Antibody Fv design against tail protein X

The target is tail protein X from Pseudomonadota, possibly a single domain of it: MTKRDPINYRVRNGERLDQIIYRHYDIKSDELSDILEFIYVSNPHLAAIKQPFKTPLTIFLPSLPELVKSQGVNLWD

The starting Fv, numbered sequentially along each chain, is: VH: QVQLVQSGSEVKKPGASVTVSCKASGYNFLNSLMHWVRQAPGQGLEWIGWIAPGYGAANYGQKFEDRVSMTRETSISTAYMELRSLRSDDTAVYYCLTRVFTRGKSFYYWGQGTLVTVSS VL: DIQMTQSPSTLSASVGDRVTITCRASQTVHYSLAWYQQKPGKAPNILIYKASKLANGVPARFSGGGSGTEFTLTISGLQPDDFATYYCQQYLFMPLTFGQGTKVEIK

Computed backbone of the complex, before any changes:
């Protein structure tokens, strides 16, 4: 997994969460749903927001190691 | 080991409400979304909604939005789904399911199912 | 919502046959596709996740393929225990959506 510094990302009109995550984390496409789960857990306000997104909207994108640790994912296996 | 244990079957009359519980063990309840799905007799699988247990925020399918409530009690790692204003076509087996990440694997674990029968 | 279309709806086969079930998504779900086996009165059992990875304890005669919008489940050397209904499921987008099911029956 590629590390990235945490950011608060200001969404562009018409984006979907999967596009944002795929671009930001530079991950393999088979890891996408794993990261999306953590993003929903980290951003409770997204529960009620339809996609594609409309502005204004800010999404917290944590670092992959921090996101992974907080969700209990076991990376040493 | 990951386990989701659901409450027992229910028989209800039209217009009543039902609450199905789902007790989780073997993983951190707060770290995964809990989904609810149902299956009418002889039919396919239909998604109802999900709850994020840590914050209690929920998202419901449009079909269920005005009749369903999802809640949880974190101290006992238990999720609840209430369906109100029951109709006969709500007769189905209701499942809870969650995706748990262990040893680089991430697939859904399912509760055993709860049969809800709605009949006059 | 992502529509998942399975084919065929029903498949008649004999023990030992090689069978293939297809699943098409209405837009790309990348690799976020699971296959389940379900027998009457039971919860669905996971077979395949991430399009091609076998879940714990699943026999090697089951295999998954594809990505994006087109996926397959293949059973090589059908066994008596394999006569069941099979569902594909995408889990990239909410709501989670399932194929309509494929019933595999004894010929």
């Amino acid at each position: 997994m590629t590390k990235r510094d945490p950011i608060n990302y200001r969404v562009r009109n018409g984006e979907r969460l999967d596009q944002i995550i795929y671009r930001h984390y530079d991950i393999k496409s088979d890891e996408l749903s794993d990261i999306l789960e953590f993003i929903y857990v980290s951003n409770p306000h997204l529960a009620a927001i339809k996609q594609p997104f409309k502005t204004p909207l800010t999404i917290f994108l944590p670092s992959l190691p921090e996101l992974v640790k907080s969700q209990g994912v076991n990376l040493w296996d | 080991q990951v386990q989701l244990v659901q409450s027992g079957s229910e028989v209800k009359k039209p217009g009543a409400s039902v609450t199905v519980s789902c007790k989780a063990s073997g993983y951190n309840f707060l770290n995964s979304l809990m989904h609810w799905v149902r299956q009418a007799p002889g039919q396919g699988l239909e998604w109802i909604g999900w709850i994020a247990p840590g914050y209690g925020a929920a998202n419901y399918g449009q079909k269920f939005e005005d009749r369903v409530s999802m809640t949880r009690e974190t101290s006992i790692s238990t999720a609840y789904m209430e369906l109100r204003s029951l109709r006969s076509d709500d007769t189905a087996v209701y499942y809870c399911l969650t995706r748990v990440f262990t040893r680089g694997k991430s697939f859904y674990y399912w509760g055993q199912g709860t049969l809800v029968t709605v009949s006059s | 919502d992502i529509q998942m279309t399975q084919s065929p709806s029903t498949l008649s086969a004999s023990v030992g046959d090689r069978v293939t079930i297809t699943c098409r998504a209405s837009q790309t779900v990348h690799y976020s596709l699971a296959w389940y086996q379900q027998k009457p009165g039971k919860a669905p059992n996971i077979l395949i996740y991430k399009a091609s990875k076998l879940a714990n304890g699943v026999p090697a005669r089951f295999s998954g393929g594809g990505s994006g919008t087109e996926f397959t489940l293949t059973i090589s050397g059908l066994q008596p225990d394999d006569f069941a209904t099979y569902y594909c499921q995408q889990y990239l987008f909410m709501p989670l959506t399932f194929g309509q099911g494929t019933k595999v029956e004894i010929k």

All structures and binding outcomes here come from computation, and none has been measured.

Predicted binding after VH Arg103→Tyr is on par with that of the starting design, the initial incumbent. In CDR-H3, the arginine only grazes target Asp77, while the tyrosine rests against target Gln71 and Gly72. The new contact brings no evident benefit, so the arginine stays.

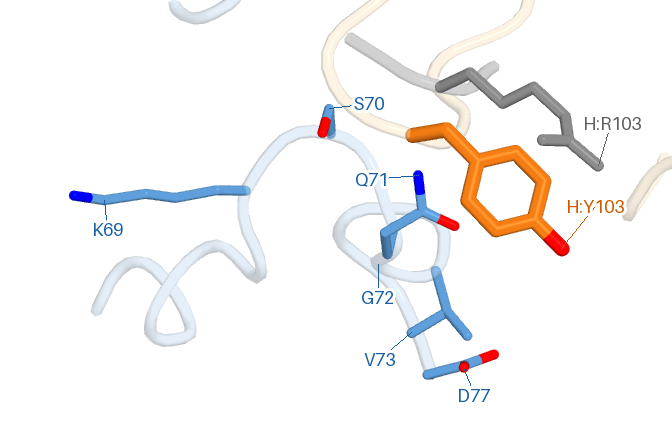
VH Arg103→Tyr near target Gln71, Gly72 and Asp77, with the old side chain gray, the new one orange and target residues blue. These views use one predicted model apiece and draw its polar contacts as dashes; only those that persist from model to model count as bonds in the text.

The next change is VH Arg99→Leu/VL Lys53→Tyr, and the predicted hold is looser. VH Arg99, in CDR-H3, hydrogen-bonds to target Ser33 and forms salt bridges with target Asp34 and Glu37, whereas VL Lys53 merely brushes target Asp30. The mutant cannot be placed reliably, so its contacts are unknown. Removing positive charge opposite an acidic surface is a plausible cause, though the replacements are not separated.

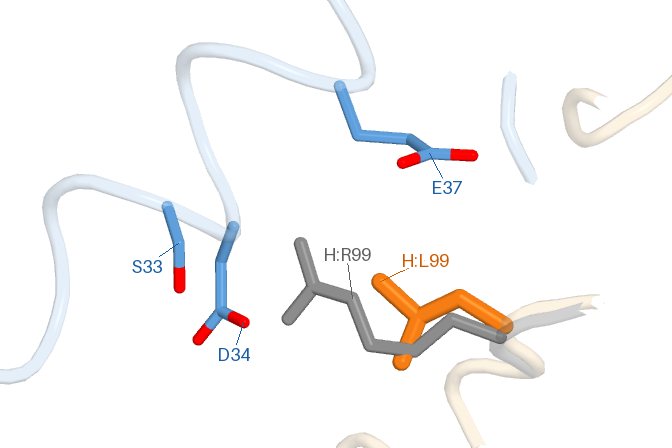
VH Arg99→Leu, overlaid on the earlier pose, with target Ser33, Asp34 and Glu37.

After VH Arg99→Tyr/VH Phe101→Tyr/VL His30→Asp/VL Tyr91→Asp, the Fv is predicted to hold on about as tightly as the incumbent. Its pose, however, is different. VH Tyr99 exchanges the arginine's polar bonds for contact with target Glu37, Phe38 and Val41. VH Tyr101 keeps target Asp34 but trades Glu37 and Val73 for Ile35, Phe38 and Leu64. VL Asp30 loses the histidine's contacts, and VL Asp91 leaves target Ser33 for Val41, near the like charge of Glu37. Gains and losses may cancel, and nothing is kept.

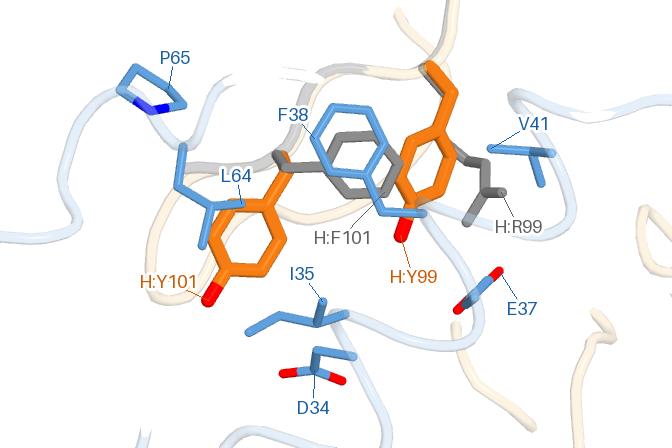
VH Phe101→Tyr/VH Arg99→Tyr, with the old binder overlaid on the new pose, near target Asp34, Glu37 and Phe38.

Should VL Tyr31→Ala be adopted, the target is expected to be held equally tightly. The CDR-L1 tyrosine lies against target Ser29 and Asp30, and alanine still reaches Asp30. The ring seems to contribute little, but with no gain from removing it, the incumbent stands.

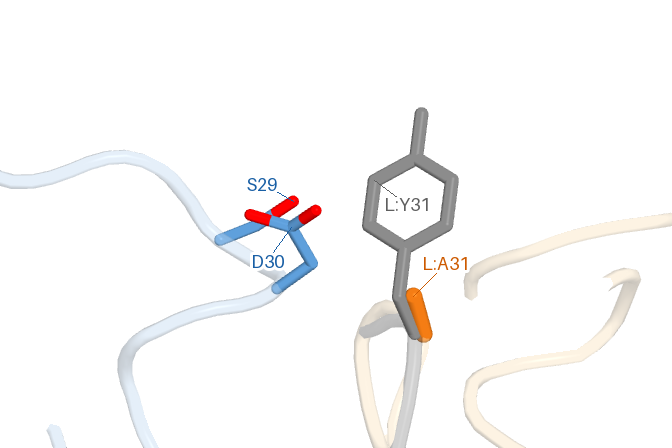
VL Tyr31→Ala with target Ser29 and Asp30.

Computed binding after VH Ser106→Met/VL Tyr91→Ile is worse than the incumbent's. The CDR-H3 serine hydrogen-bonds to target Asp34, which methionine can only lean against. In CDR-L3, isoleucine retains just a trace of the tyrosine's contact with target Ser33, and VH Arg99 also lets go of Ser33. The pair appears to weaken the polar network on this helix.

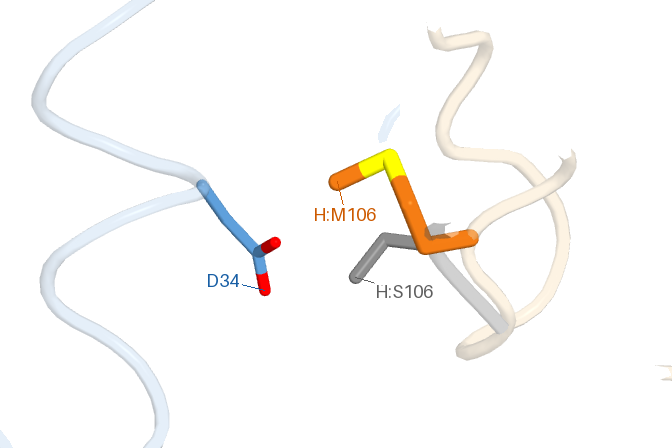
VH Ser106→Met with target Asp34.

With VH Tyr55→Phe, the modelled hold is neither tighter nor looser. Either ring, in CDR-H2, sits against target Pro44, suggesting that the hydroxyl is dispensable. A hydrogen bond from VH Arg99 to target Ser33 disappears without evident cost. Tyrosine is retained.

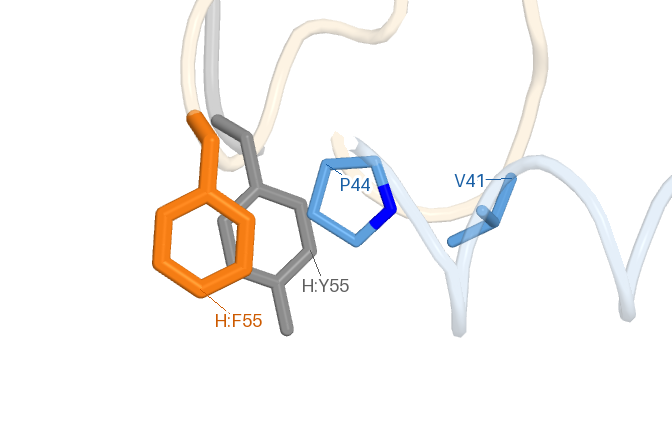
VH Tyr55→Phe with target Val41 and Pro44.

After VH Asn31→Glu, the Fv is expected to grip about as tightly as the incumbent. The CDR-H1 asparagine hydrogen-bonds to the backbone of target Ser70 and Gln71, while glutamate only skims that stretch and Val41. These bonds near the target's C-terminus apparently matter little, and the mutant is set aside.

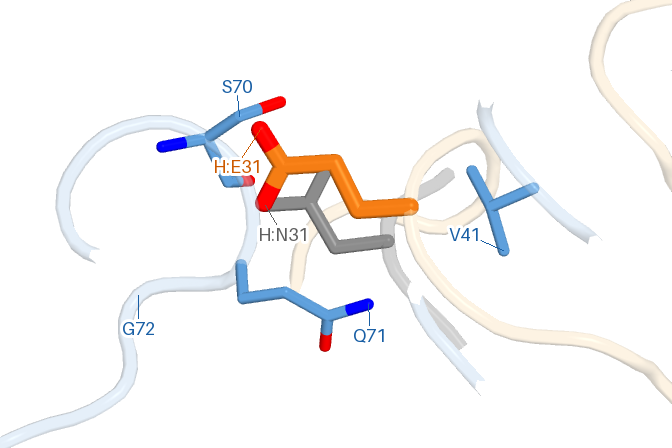
VH Asn31→Glu with target Val41, Ser70, Gln71 and Gly72.

Should VL His30→Leu be adopted, the target is predicted to be held more tightly. The CDR-L1 histidine touches target Ser29 and Leu32, and leucine only Ser29, so local contacts do not explain the gain. The pose shifts, and target Glu37 changes partners: it gives up a backbone hydrogen bond from VH Leu33 and the VH Arg99 salt bridge, gaining hydrogen bonds from VH His35 and VH Tyr108 and contact with VL Met94. This reseating may be the benefit. The mutant becomes the incumbent.

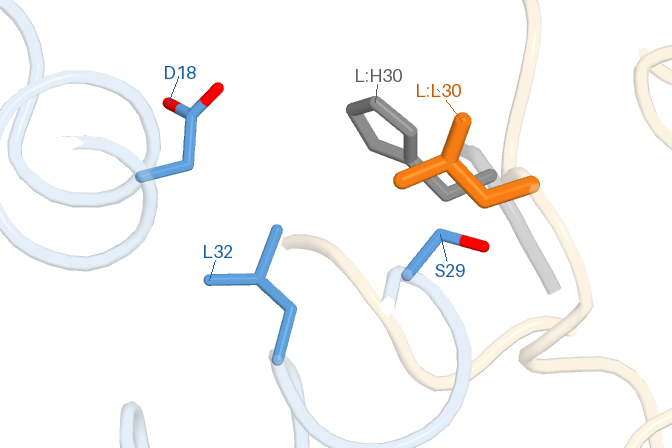
VL His30→Leu with target Asp18, Ser29 and Leu32.

Predicted binding after VH Trp50→Leu/VH Tyr108→His is worse than the incumbent's. The broad CDR-H2 tryptophan covers target Tyr40 and Ala47, whereas leucine hardly reaches Ala47. Histidine fails to keep the tyrosine's hydrogen bond to target Glu37. In the shifted pose, VH Arg99 regains Glu37 but loses contacts with target Ser33, and VH Ser106 releases target Asp34. Either shorter side chain could be responsible.

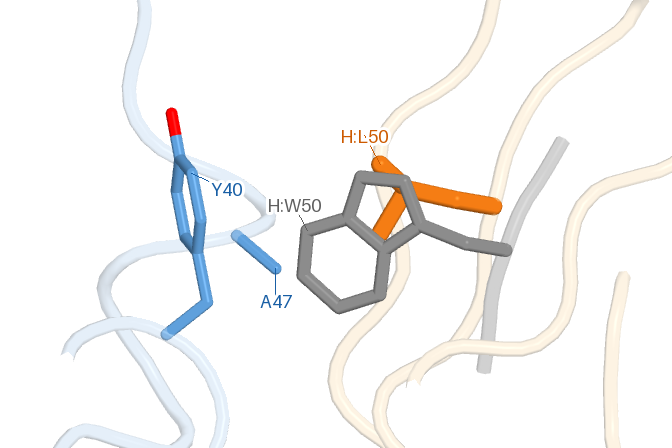
VH Trp50→Leu with target Tyr40 and Ala47.

For VH Leu30→Thr/VH Arg99→Lys, the computed hold is tighter. VH position 30 grazes target Val41 with either side chain. Lysine keeps the hydrogen bond to the target Ser33 backbone and lies along Glu37, although the arginine's other Ser33 contacts and its Asp34 salt bridge are absent here. VH Phe101 also picks up target Leu67. The slimmer cation may fit this acidic patch better, but neither replacement is isolated. Both are carried forward.

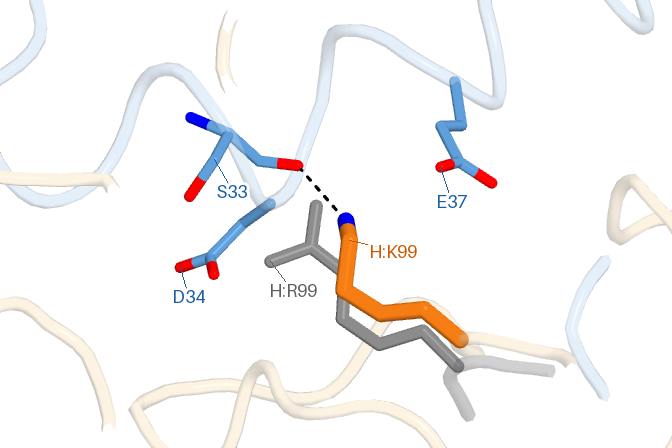
VH Arg99→Lys with target Ser33, Asp34 and Glu37.

After VL Lys53→Arg, the Fv is modelled as holding on about as tightly as the incumbent. In CDR-L2, arginine turns a glancing contact with target Asp30 into a salt bridge. Exposed ion pairs often gain little over interacting with water, which may apply here. Lysine stays.

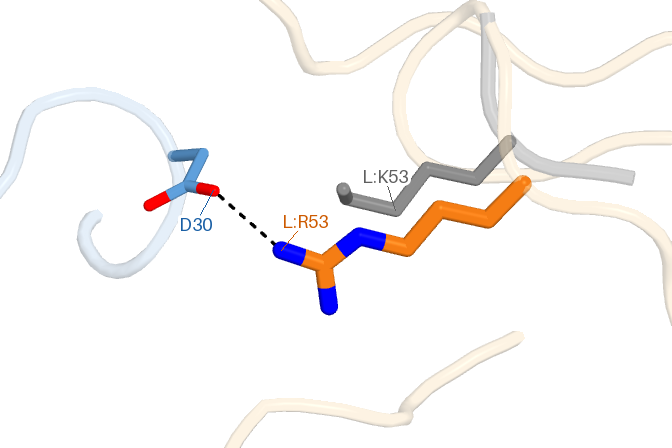
VL Lys53→Arg with target Asp30.

Should VH Ser32→Gly be adopted, the target is expected to be held far more weakly. This CDR-H1 serine only brushes target Val41 and Gln71, and glycine still brushes Val41. Yet the pose shifts, VH Asn31 leaves target Ser70, and VH Phe101 loses a backbone hydrogen bond to target Gln71. So large an effect from so light a contact suggests that glycine's flexibility unsettles the loop.

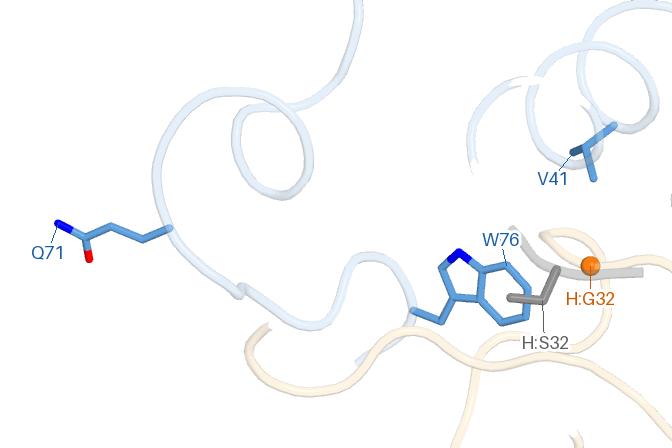
VH Ser32→Gly with target Val41, Gln71 and Trp76.

Predicted binding after VH Ala52→Asn is better than the incumbent's. Alanine in CDR-H2 scarcely reaches target Val41. Asparagine settles against it and hydrogen-bonds to the backbone of target Tyr40 and Val41. A short amide is well suited to satisfying exposed backbone groups on a helix, the likely source of the gain. This mutant takes over as incumbent.

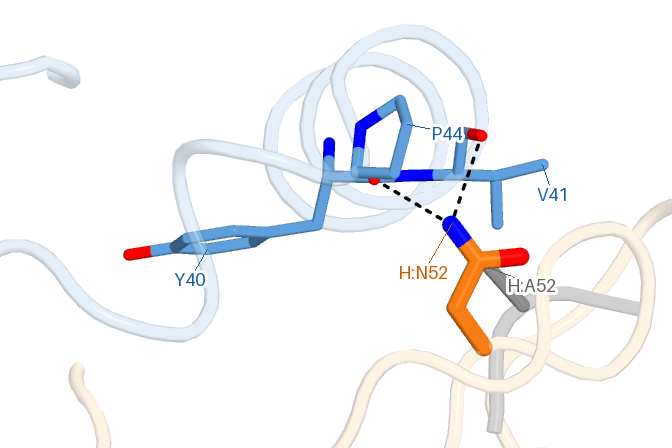
VH Ala52→Asn with target Tyr40, Val41 and Pro44.

With the double reversion VH Asn52→Ala/VH Lys99→Arg, the predicted hold is far looser. Alanine forfeits the bonds to target Tyr40 and Val41. The lysine, which in this incumbent forms a salt bridge with target Asp34, gives way to an arginine that bridges to both Asp34 and Glu37 and engages Ser33 more fully. Those additions do not rescue the mutant. The loss agrees with the asparagine's earlier benefit, though arginine may share the blame.

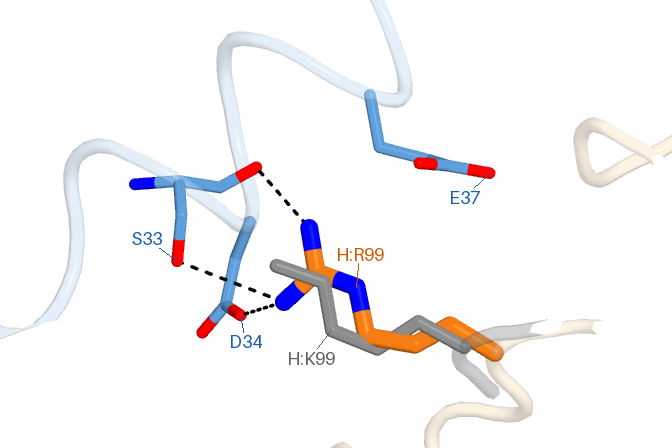
VH Lys99→Arg with target Ser33, Asp34 and Glu37.

After VL Leu96→Trp, the Fv is expected to hold on more loosely than the incumbent. The CDR-L3 leucine has no persistent target contact, and tryptophan just reaches target Glu37. Meanwhile VH Tyr108 and VL Met94 lose Glu37, and VH Lys99 loses its bond to the target Ser33 backbone. The bulky ring probably crowds the residues around the glutamate.

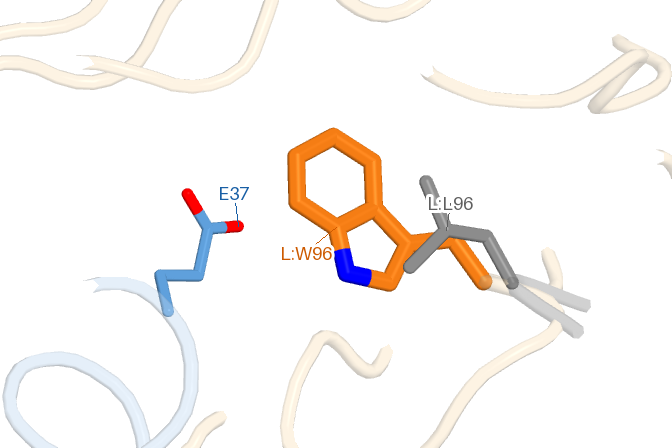
VL Leu96→Trp with target Glu37.

Should VH Ser32→Tyr/VH Val100→Glu/VH Arg103→Gly/VL Phe93→Tyr be adopted, the target is predicted to be held more tightly. VH position 32 still only grazes target Val41, and VH positions 100 and 103 make no lasting contact before or after. In CDR-L3, VL Tyr93 preserves the phenylalanine's contact with target Asp18, adds a hydrogen bond to it and reaches target Leu36. Elsewhere, VH Asn59 no longer rests on target Ala47, and VH Lys99 loses its Ser33 backbone bond. A hydroxyl facing a carboxylate is the most visible explanation, but effects on loop shape cannot be excluded. All four replacements enter the incumbent.

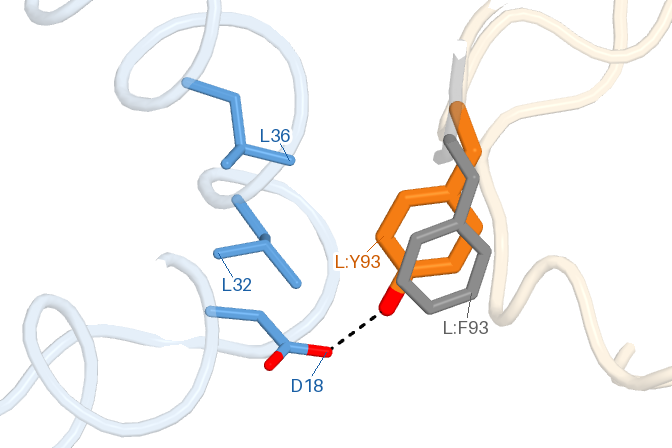
VL Phe93→Tyr with target Asp18, Leu32 and Leu36.

Computed binding after VH Thr102→Ser is on par with the incumbent's. The CDR-H3 threonine has no stable partner, and serine only skims target Asn74, while VH Asn52 sits less closely against target Val41. The methyl group seems unimportant, and threonine remains.

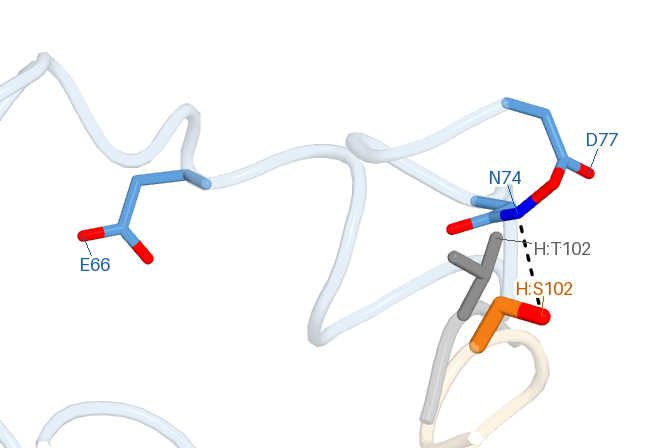
VH Thr102→Ser with target Glu66, Asn74 and Asp77.

When VL Lys53→Arg is tried on this newer incumbent, the predicted hold is neither tighter nor looser. Lysine now makes no regular contact, and arginine only brushes target Asp30, without a salt bridge. The position again looks peripheral, and the replacement is not kept.

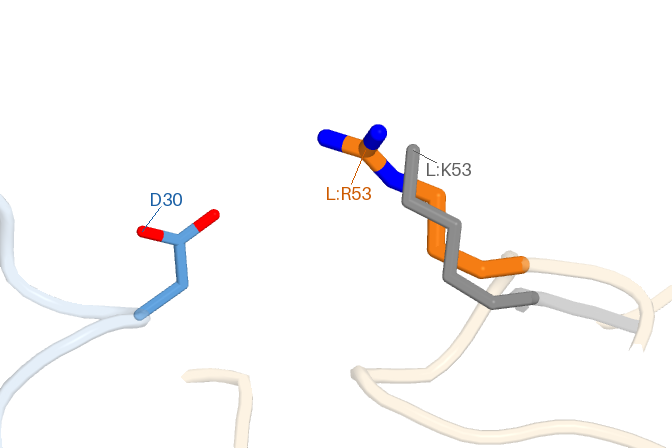
VL Lys53→Arg with target Asp30.

The best design overall carries VH Leu30→Thr/Ser32→Tyr/Ala52→Asn/Arg99→Lys/Val100→Glu/Arg103→Gly and VL His30→Leu/Phe93→Tyr. It is predicted to bind far better than the start, through a confidently modelled interface.

Its sequence is: VH: QVQLVQSGSEVKKPGASVTVSCKASGYNFTNYLMHWVRQAPGQGLEWIGWINPGYGAANYGQKFEDRVSMTRETSISTAYMELRSLRSDDTAVYYCLTKEFTGGKSFYYWGQGTLVTVSS VL: DIQMTQSPSTLSASVGDRVTITCRASQTVLYSLAWYQQKPGKAPNILIYKASKLANGVPARFSGGGSGTEFTLTISGLQPDDFATYYCQQYLYMPLTFGQGTKVEIK

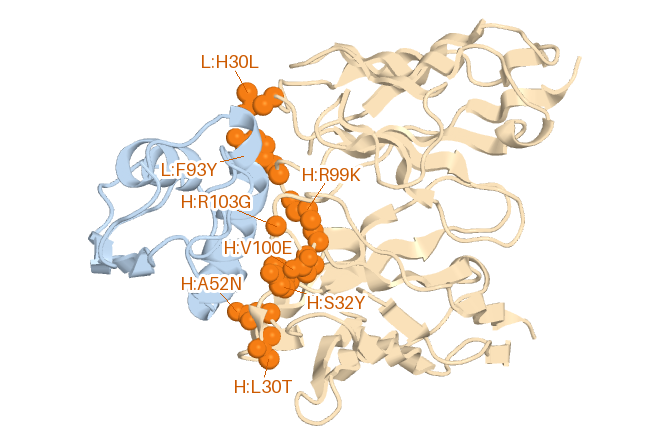
The final complex, with the target pale blue, the binder pale orange and side chains that differ from the start as orange spheres.

The predictions favor a binder that meets the helical patch of target Ser33, Asp34 and Glu37 with positive charge and hydrogen-bond donors. VH Lys99 reaches all three, VH Ser106 bonds to Asp34, VH His35 and VH Tyr108 to Glu37, and VL Ser32 to Ser33. Around this center, they favor a short amide at VH 52 for the backbone of target Tyr40 and Val41, and leucine at VL 30, apparently for its effect on the pose. Aromatic rings complete the modelled interface: VH Trp50 over target Tyr40 and Ala47, tyrosine or phenylalanine at VH 55 on Pro44, VH Phe101 on Asp34 and Phe38, and VL Tyr93 bonded to Asp18.

The predictions argue against glycine at VH 32 and tryptophan at VL 96. Less certainly, because the replacements came in pairs, they discourage shrinking VH Trp50 or VH Tyr108 and putting leucine at VH 99 or methionine at VH 106. Extra contacts at the rim, with target Asp30 or the C-terminal stretch, bring no predicted gain by themselves.